Side-chain replacements in a minibinder against a bacterial helix-turn-helix protein

The target is a bacterial protein containing a cro/C1-type helix-turn-helix domain. The binding site takes in its N-terminal segment, the largely hydrophobic faces of the helices that follow, and a loop from much later in the chain. The binder is a helical protein of 73 residues.

Target sequence: MKKIETTDLKGFAEMMGVDYHLVLVKDQLIRKIKAECEKHQISQRKLAKRVPGLTHDRVSKIFNGQVGHMTVDKLIEILSHLDITAHITFEESEAA

Starting binder: SLPEIVAQLHELVEKMENSDNEPEEMERIVDFIQYLVDHKGSPELMREFRKIKKEFMRVIRRRRREQRRRRNQ

Every structure and every effect on binding described here is computed, and none is measured. Each mutant is built from, and compared with, the current lead, meaning the best design up to that point. Replaced residues always belong to the binder.

1. The first mutant combines Gln8 to Glu in helix 1 with Asp38 to Met in helix 2. Gln8 lies against target Phe12 and Met15, while Asp38 only grazes target Gln66. The pair is predicted to improve binding and becomes the current lead. Glu8 keeps the same neighbors, Met38 rests on target Gly65 and Gln66, and binder Gln34 gains a hydrogen bond to the backbone of target Asn64. Closer contact with that loop may help, but neither replacement can be credited alone.

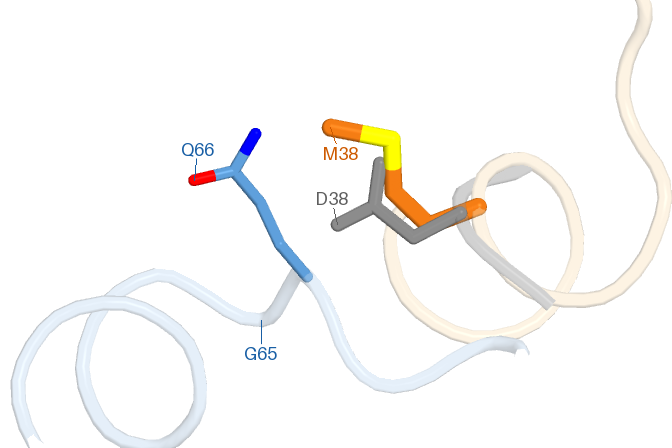
Asp38 to Met beside target Gly65 and Gln66, with the old binder laid onto the new pose; in close-ups the old side chain is gray, the new one orange and the target blue. These views use one predicted model apiece and draw its polar contacts as dashes; the text follows the consensus of the predictions, so the two can differ.

2. Leu36 to Val shortens a helix 2 side chain that contacts target Phe12, Ala13 and Val23. Predicted binding is essentially unchanged, so Leu stays. Val keeps those partners and adds target Met16 and Val18, suggesting that this hydrophobic patch accepts either aliphatic residue.

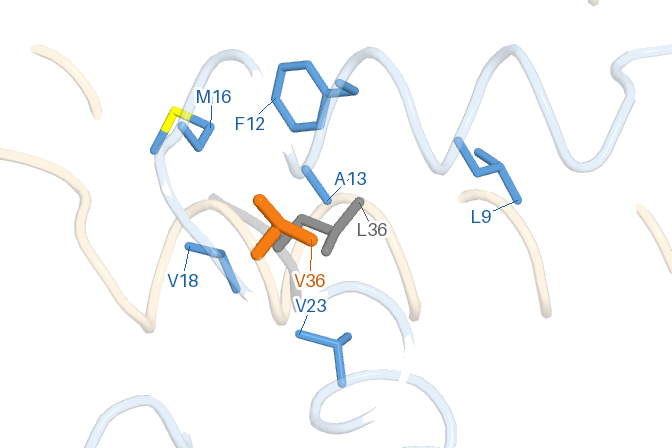
Leu36 to Val among target Leu9, Phe12, Ala13, Met16, Val18 and Val23.

3. Lys15 to Met in helix 1 comes with Gln34 to Leu in helix 2. Lys15 touches target Ile4 and forms a salt bridge with target Asp8, and Gln34 hydrogen-bonds to the backbone of target Asn64. The combination is computed to be favorable, and both replacements enter the current lead. Both polar interactions vanish, with Met15 only brushing target Ile4 and Leu34 only brushing target Asn64 and Gly65. New contacts elsewhere, including binder Leu12 with target Leu9, may reflect better seating, but the replaced residues offer no clear explanation.

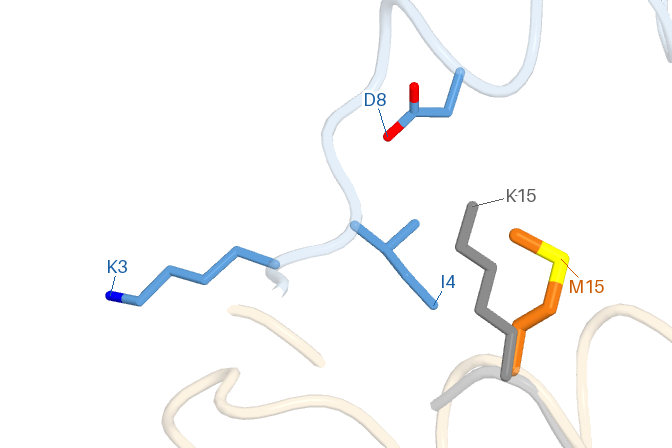
Lys15 to Met near target Lys3, Ile4 and Asp8.

4. Next come Leu12 to Met in helix 1 and Glu25 to Gln in helix 2. Leu12 sits on target Leu9 and Phe12, and Glu25 forms a salt bridge with target Lys3. This mutant is predicted to impair binding and is dropped. Met12 retains only target Phe12, and neutral Gln25 finds no stable partner. Binder Asp20 and Asn21 also lose hydrogen bonds to the target's N-terminal backbone, so a looser hold there is a plausible cause.

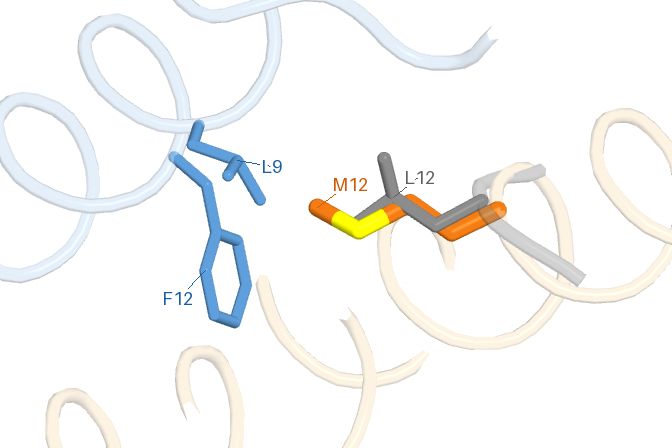
Leu12 to Met with target Leu9 and Phe12.

5. Tyr35 to Phe in helix 2 is paired with Leu45 to Val in helix 3. Tyr35 contacts target Asp27, Ile30, Gly65 and Val67, whereas Leu45 scarcely reaches target Met16. The computed effect is unfavorable, and the current lead stands. Val45 settles against target Met16, but Phe35 loses target Ile30 and Val67. The tyrosine hydroxyl may suit this partly polar spot, though it is not tested alone.

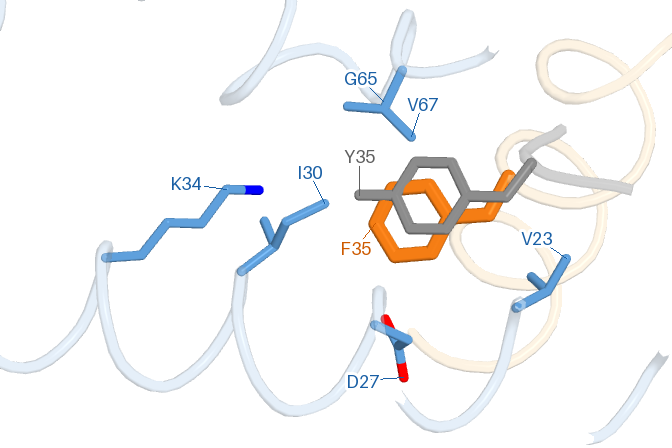
Tyr35 to Phe amid target Val23, Asp27, Ile30, Lys34, Gly65 and Val67.

6. His39 to Ile replaces a helix 2 residue that touches target Val18, Val23 and Lys26 and hydrogen-bonds to that lysine. Ile is predicted to impair binding, so His remains. The new side chain reaches only target Val18. Histidine probably fits because its ring can both lie against valines and accept a hydrogen bond.

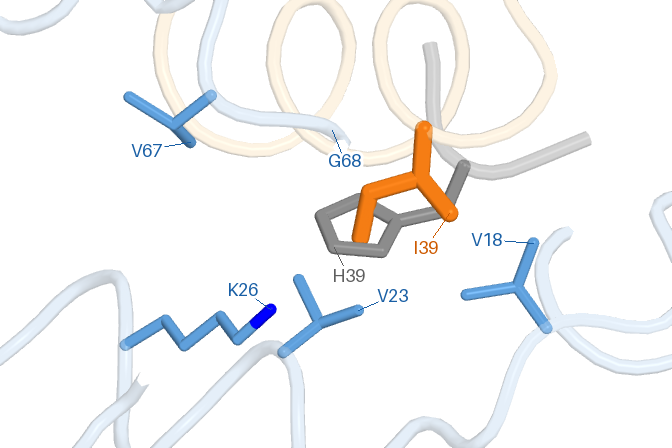
His39 to Ile near target Val18, Val23, Lys26, Val67 and Gly68.

7. Phe32 to Ile and Lys40 to Ile both fall in helix 2. Phe32 is surrounded by target Thr6, Leu9, Tyr20, Val23, Leu24 and Asp27, while Lys40 lies on target Met16 and hydrogen-bonds to its backbone. Together they are predicted to impair binding severely and are discarded. Ile32 reaches only target Thr6 and Leu9, and Ile40 keeps its packing without the hydrogen bond. An underfilled pocket and the lost bond may both contribute.

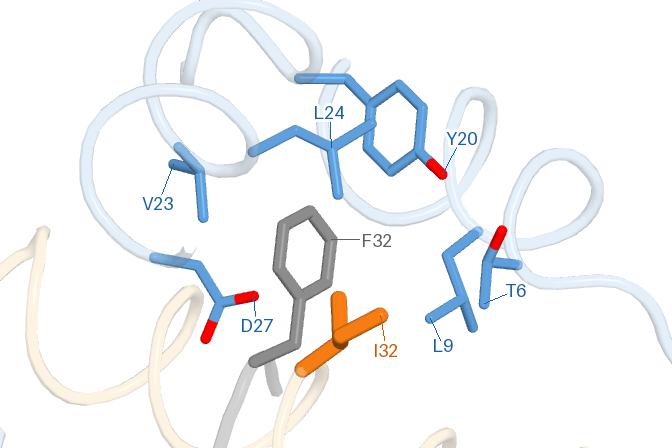
Phe32 to Ile among target Thr6, Leu9, Tyr20, Val23, Leu24 and Asp27.

8. Arg50 to Lys alters a helix 3 position with no lasting target contact. The replacement is computed to be about neutral and is not adopted. Lys keeps the charge and likewise stays clear of the target.

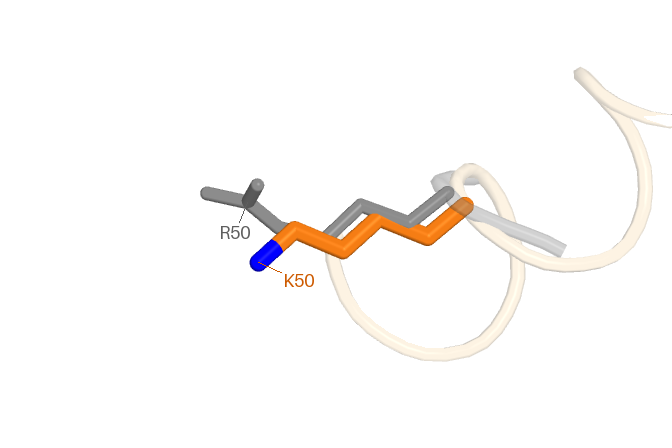
Arg50 to Lys, with no target residue close enough to be drawn.

9. Ser19 to Leu enlarges a residue in the loop after helix 1 that touches target Ile4. Predicted binding stays about level, and Ser is retained. Leu also reaches target Lys2, but an added contact with a flexible terminal segment may be worth little.

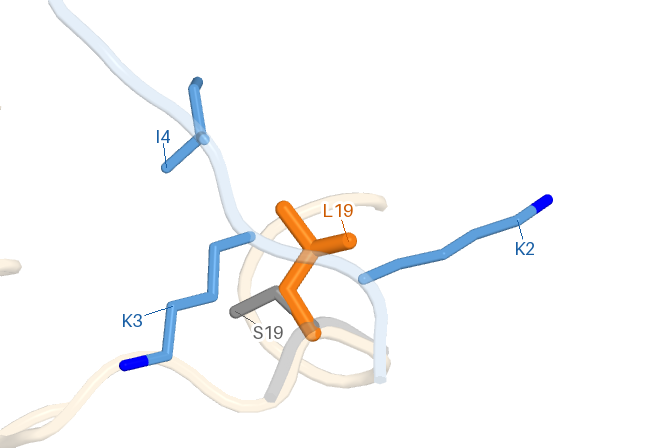
Ser19 to Leu beside target Lys2, Lys3 and Ile4.

10. Glu8 to Asp accompanies His39 to Asn. Glu8 rests on target Phe12 and Met15, and His39 spans target Val18, Val23 and Lys26. The mutant is computed to be unfavorable and is set aside. Asp8 keeps its partners, and Asn39 keeps the valines but loses the hydrogen bond to target Lys26. Ile39 lost it too, which points toward that bond without clearing Asp8.

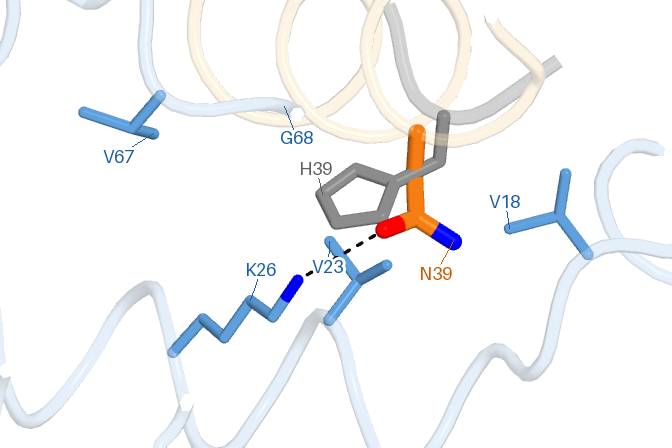
His39 to Asn with target Val18, Val23, Lys26, Val67 and Gly68.

11. Asp20 to Ser in the loop joins Phe32 to Leu. Asp20 touches target Met1 and pairs backbone to backbone with target Lys2, while Phe32 occupies the pocket described above. The prediction is impaired binding, so neither is kept. Ser20 preserves its contacts and adds a hydrogen bond to the backbone of target Lys2. Leu32 loses target Tyr20, Val23 and Asp27, making the missing ring the likelier cause.

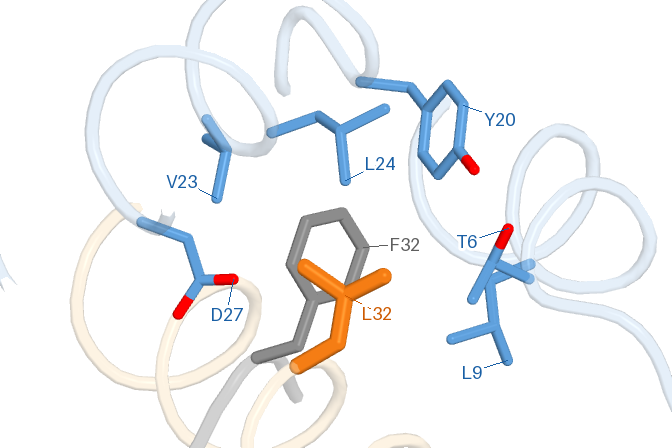
Phe32 to Leu within target Thr6, Leu9, Tyr20, Val23, Leu24 and Asp27.

12. Tyr35 to Arg is made with Lys40 to Ser. Tyr35 lies between target Asp27 and the loop carrying target Gly65 and Val67, and Lys40 bonds to the backbone of target Met16. These replacements are predicted to impair binding and go no further. Arg35 forms a salt bridge with target Asp27, but gives up the ring's packing and approaches the like charge of target Lys34. Ser40 loses the hydrogen bond. The new ion pair apparently cannot cover these costs.

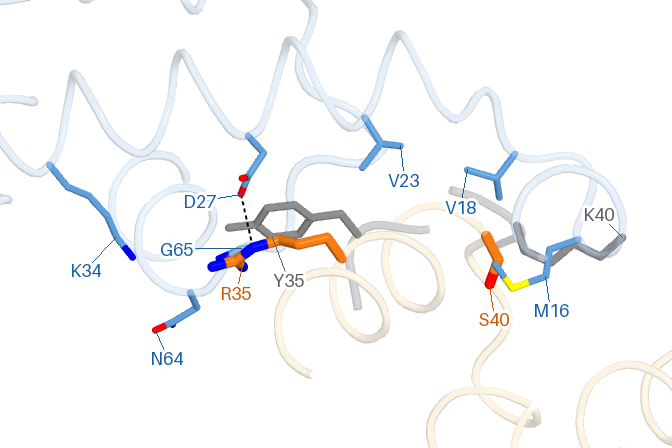
Tyr35 to Arg and Lys40 to Ser near target Met16, Val18, Val23, Asp27, Lys34, Asn64 and Gly65.

13. Met38 to Asp restores the starting residue at a position where Met now touches only target Gln66. The reversal is predicted to improve binding and gives a new current lead. Asp38 keeps that contact and hydrogen-bonds to the backbone of target Val67 and Gly68, while binder His39 gains target Gly68. A carboxylate suits exposed backbone NH groups, which likely explains its advantage. The first mutant's gain may therefore have come from Glu8, although the surrounding sequence has since changed.

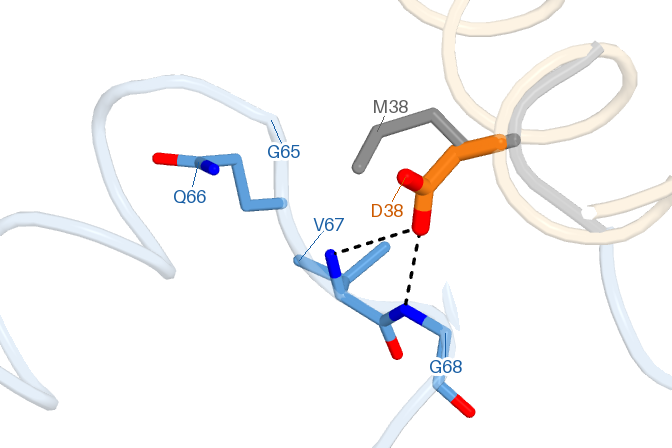
Met38 to Asp against target Gly65, Gln66, Val67 and Gly68.

14. Asn21 to Leu in the loop is coupled with Val37 to Lys in helix 2. Asn21 touches target Lys3 and Ile4 and hydrogen-bonds to the latter's backbone, while Val37 contacts target Phe12. The result is computed to be strongly unfavorable, and the current lead is kept. The mutant cannot be placed reliably on the target, so its contacts are unknown. Removing a polar anchor or putting a charge beside a hydrophobic patch could be responsible.

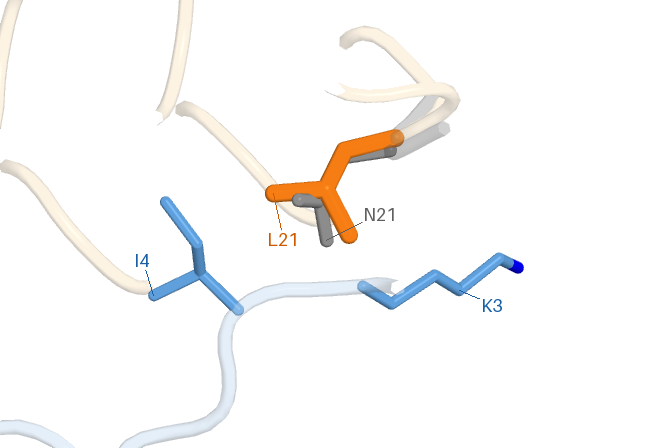
Asn21 to Leu near target Lys3 and Ile4, with the mutant laid onto the earlier design's pose.

15. Ile5 to Val in helix 1 is combined with Phe32 to Ile. Ile5 covers target Phe12, Met15 and Met16, and Phe32 fills its pocket. This pair is predicted to impair binding and is rejected. Val5 keeps its partners, whereas Ile32 loses target Tyr20, Val23 and Leu24, again suggesting that an aliphatic residue leaves the pocket partly empty.

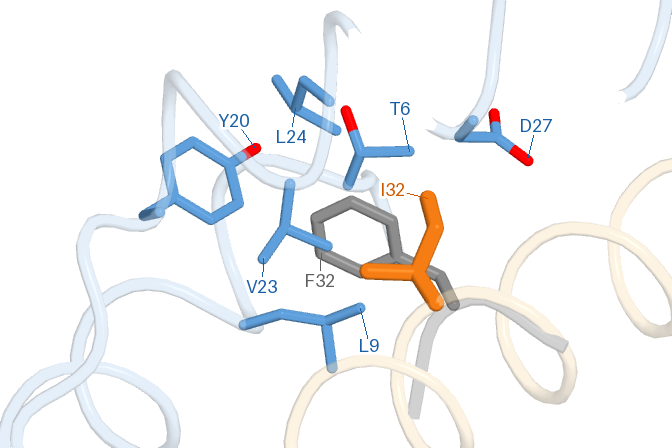
Phe32 to Ile surrounded by target Thr6, Leu9, Tyr20, Val23, Leu24 and Asp27.

16. Phe32 to Trp enlarges the ring in that pocket, and Ile33 to Val trims its neighbor, which touches target Leu9. The computed effect is highly unfavorable, so both are abandoned. Each new residue keeps its predecessor's partners, although binder Leu12 loses target Phe12 and binder Ile29 loses target Glu5 and Thr6. The larger ring may shift the binder, but the contacts do not explain so large a drop.

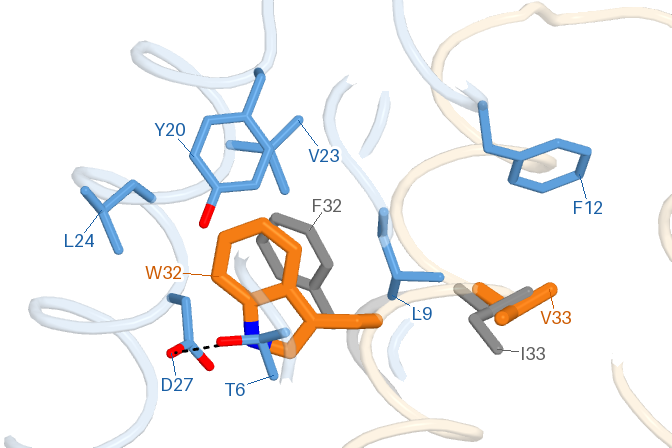
Phe32 to Trp and Ile33 to Val with target Thr6, Leu9, Phe12, Tyr20, Val23, Leu24 and Asp27.

17. Phe32 to Tyr adds a hydroxyl to the pocket residue, and Leu34 to His replaces a side chain resting on target Gly65. The mutant is predicted to impair binding greatly and is not carried forward. Tyr32 loses target Tyr20, Leu24 and Asp27, and His34 makes no steady contact. The pocket may have no room for a hydroxyl, though His34 could share the blame.

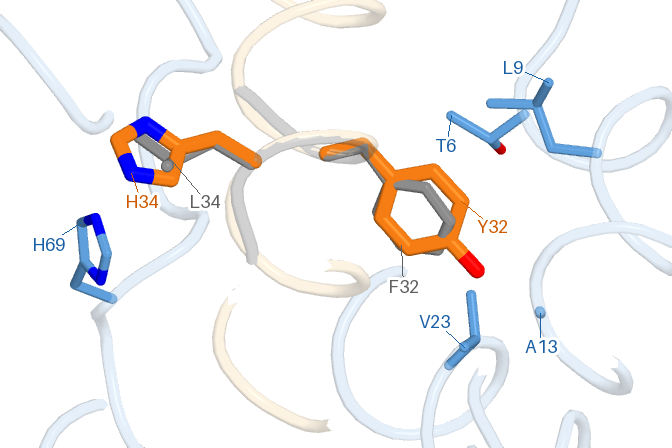
Phe32 to Tyr and Leu34 to His near target Thr6, Leu9, Ala13, Val23 and His69, with the old binder laid onto the new pose.

18. Ile29 to Trp and Leu34 to Ile both lie in helix 2. Ile29 nestles against target Ile4, Glu5 and Thr6, and Leu34 touches target Gly65. The pair is computed to be very unfavorable, leaving the current lead in place. Trp29 contacts target Ile4 and Leu9, Ile34 disengages, and binder Phe32 loses target Thr6 and Leu24. The bulky indole may crowd Phe32 out of position.

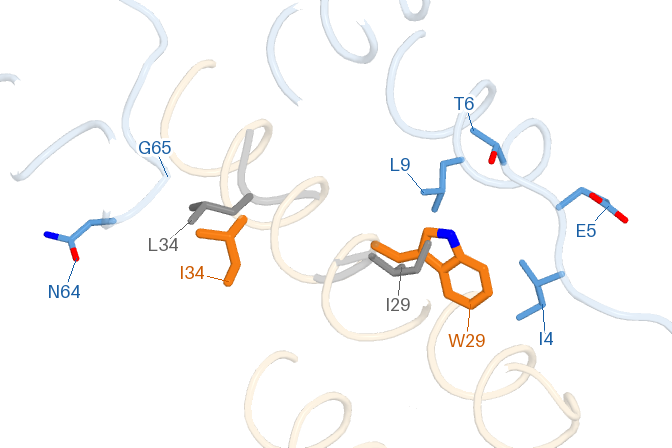
Ile29 to Trp and Leu34 to Ile with target Ile4, Glu5, Thr6, Leu9, Asn64 and Gly65.

19. Ile5 to Phe is joined by Asp38 to Lys. Ile5 lies on target Phe12, Met15 and Met16, and Asp38 bonds to the backbone of target Val67 and Gly68. These are predicted to impair binding sharply and are not kept. Phe5 loses target Phe12, and Lys38 hydrogen-bonds to target Asn64 instead. Like Met, Lys cannot stand in for the carboxylate, which probably accounts for part of the loss.

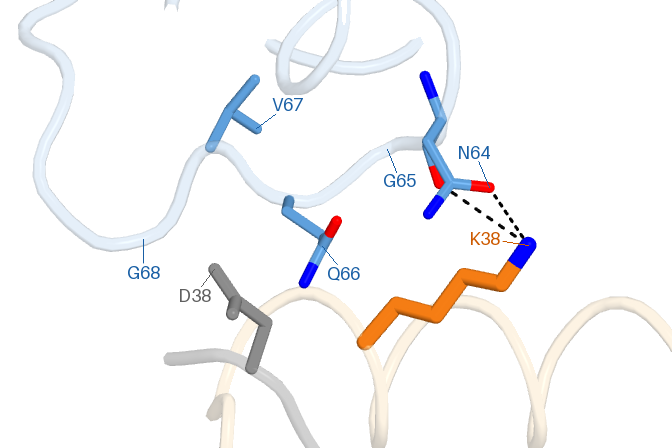
Asp38 to Lys beside target Asn64, Gly65, Gln66, Val67 and Gly68.

The best design overall is mutant 13, which differs from the start by Gln8 to Glu, Lys15 to Met and Gln34 to Leu. It is predicted to bind far better than the starting design, with a confidently modelled interface.

Final binder: SLPEIVAELHELVEMMENSDNEPEEMERIVDFILYLVDHKGSPELMREFRKIKKEFMRVIRRRRREQRRRRNQ

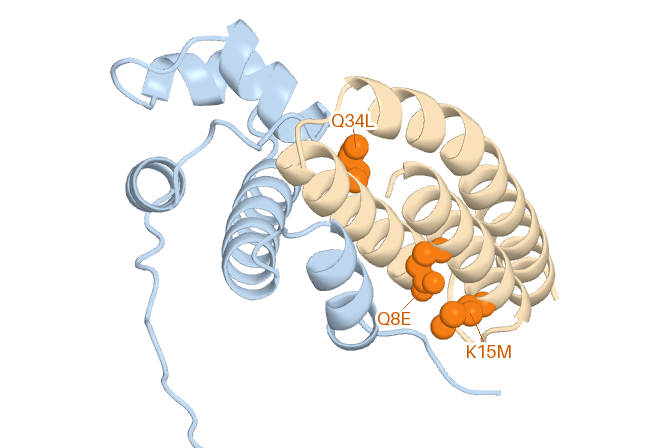
The whole final complex, with the target pale blue, the binder pale orange and the side chains that differ from the start as orange spheres.

Against this target, the predictions favor a closely fitted hydrophobic center. Binder Phe32 fills the pocket lined by target Leu9, Tyr20, Val23 and Leu24, and every mutant with Ile, Leu, Tyr or Trp there fares worse, though each carries a second replacement. Aliphatic side chains at binder positions 5, 9, 12, 36 and 37 cover target Phe12, with Leu or Val acceptable at 36. Binder Ile29 and Tyr35 pack on either side of the pocket residue.

At the rim, the predictions favor well-placed polar groups. The clearest cases, each tested alone, are binder Asp38 against the backbone of target Val67 and Gly68, and binder His39 beside target Lys26. Binder Asn21, Glu25 and Lys40 also appear worth keeping, as do Glu8, Met15 and Leu34, although the evidence for these comes from paired replacements. The modelled results argue against resizing residue 32, adding bulky rings at 5 or 29, placing positive charges at 35, 37 or 38, and trading the hydrogen bonds at 38 and 39 for plain hydrophobic contact.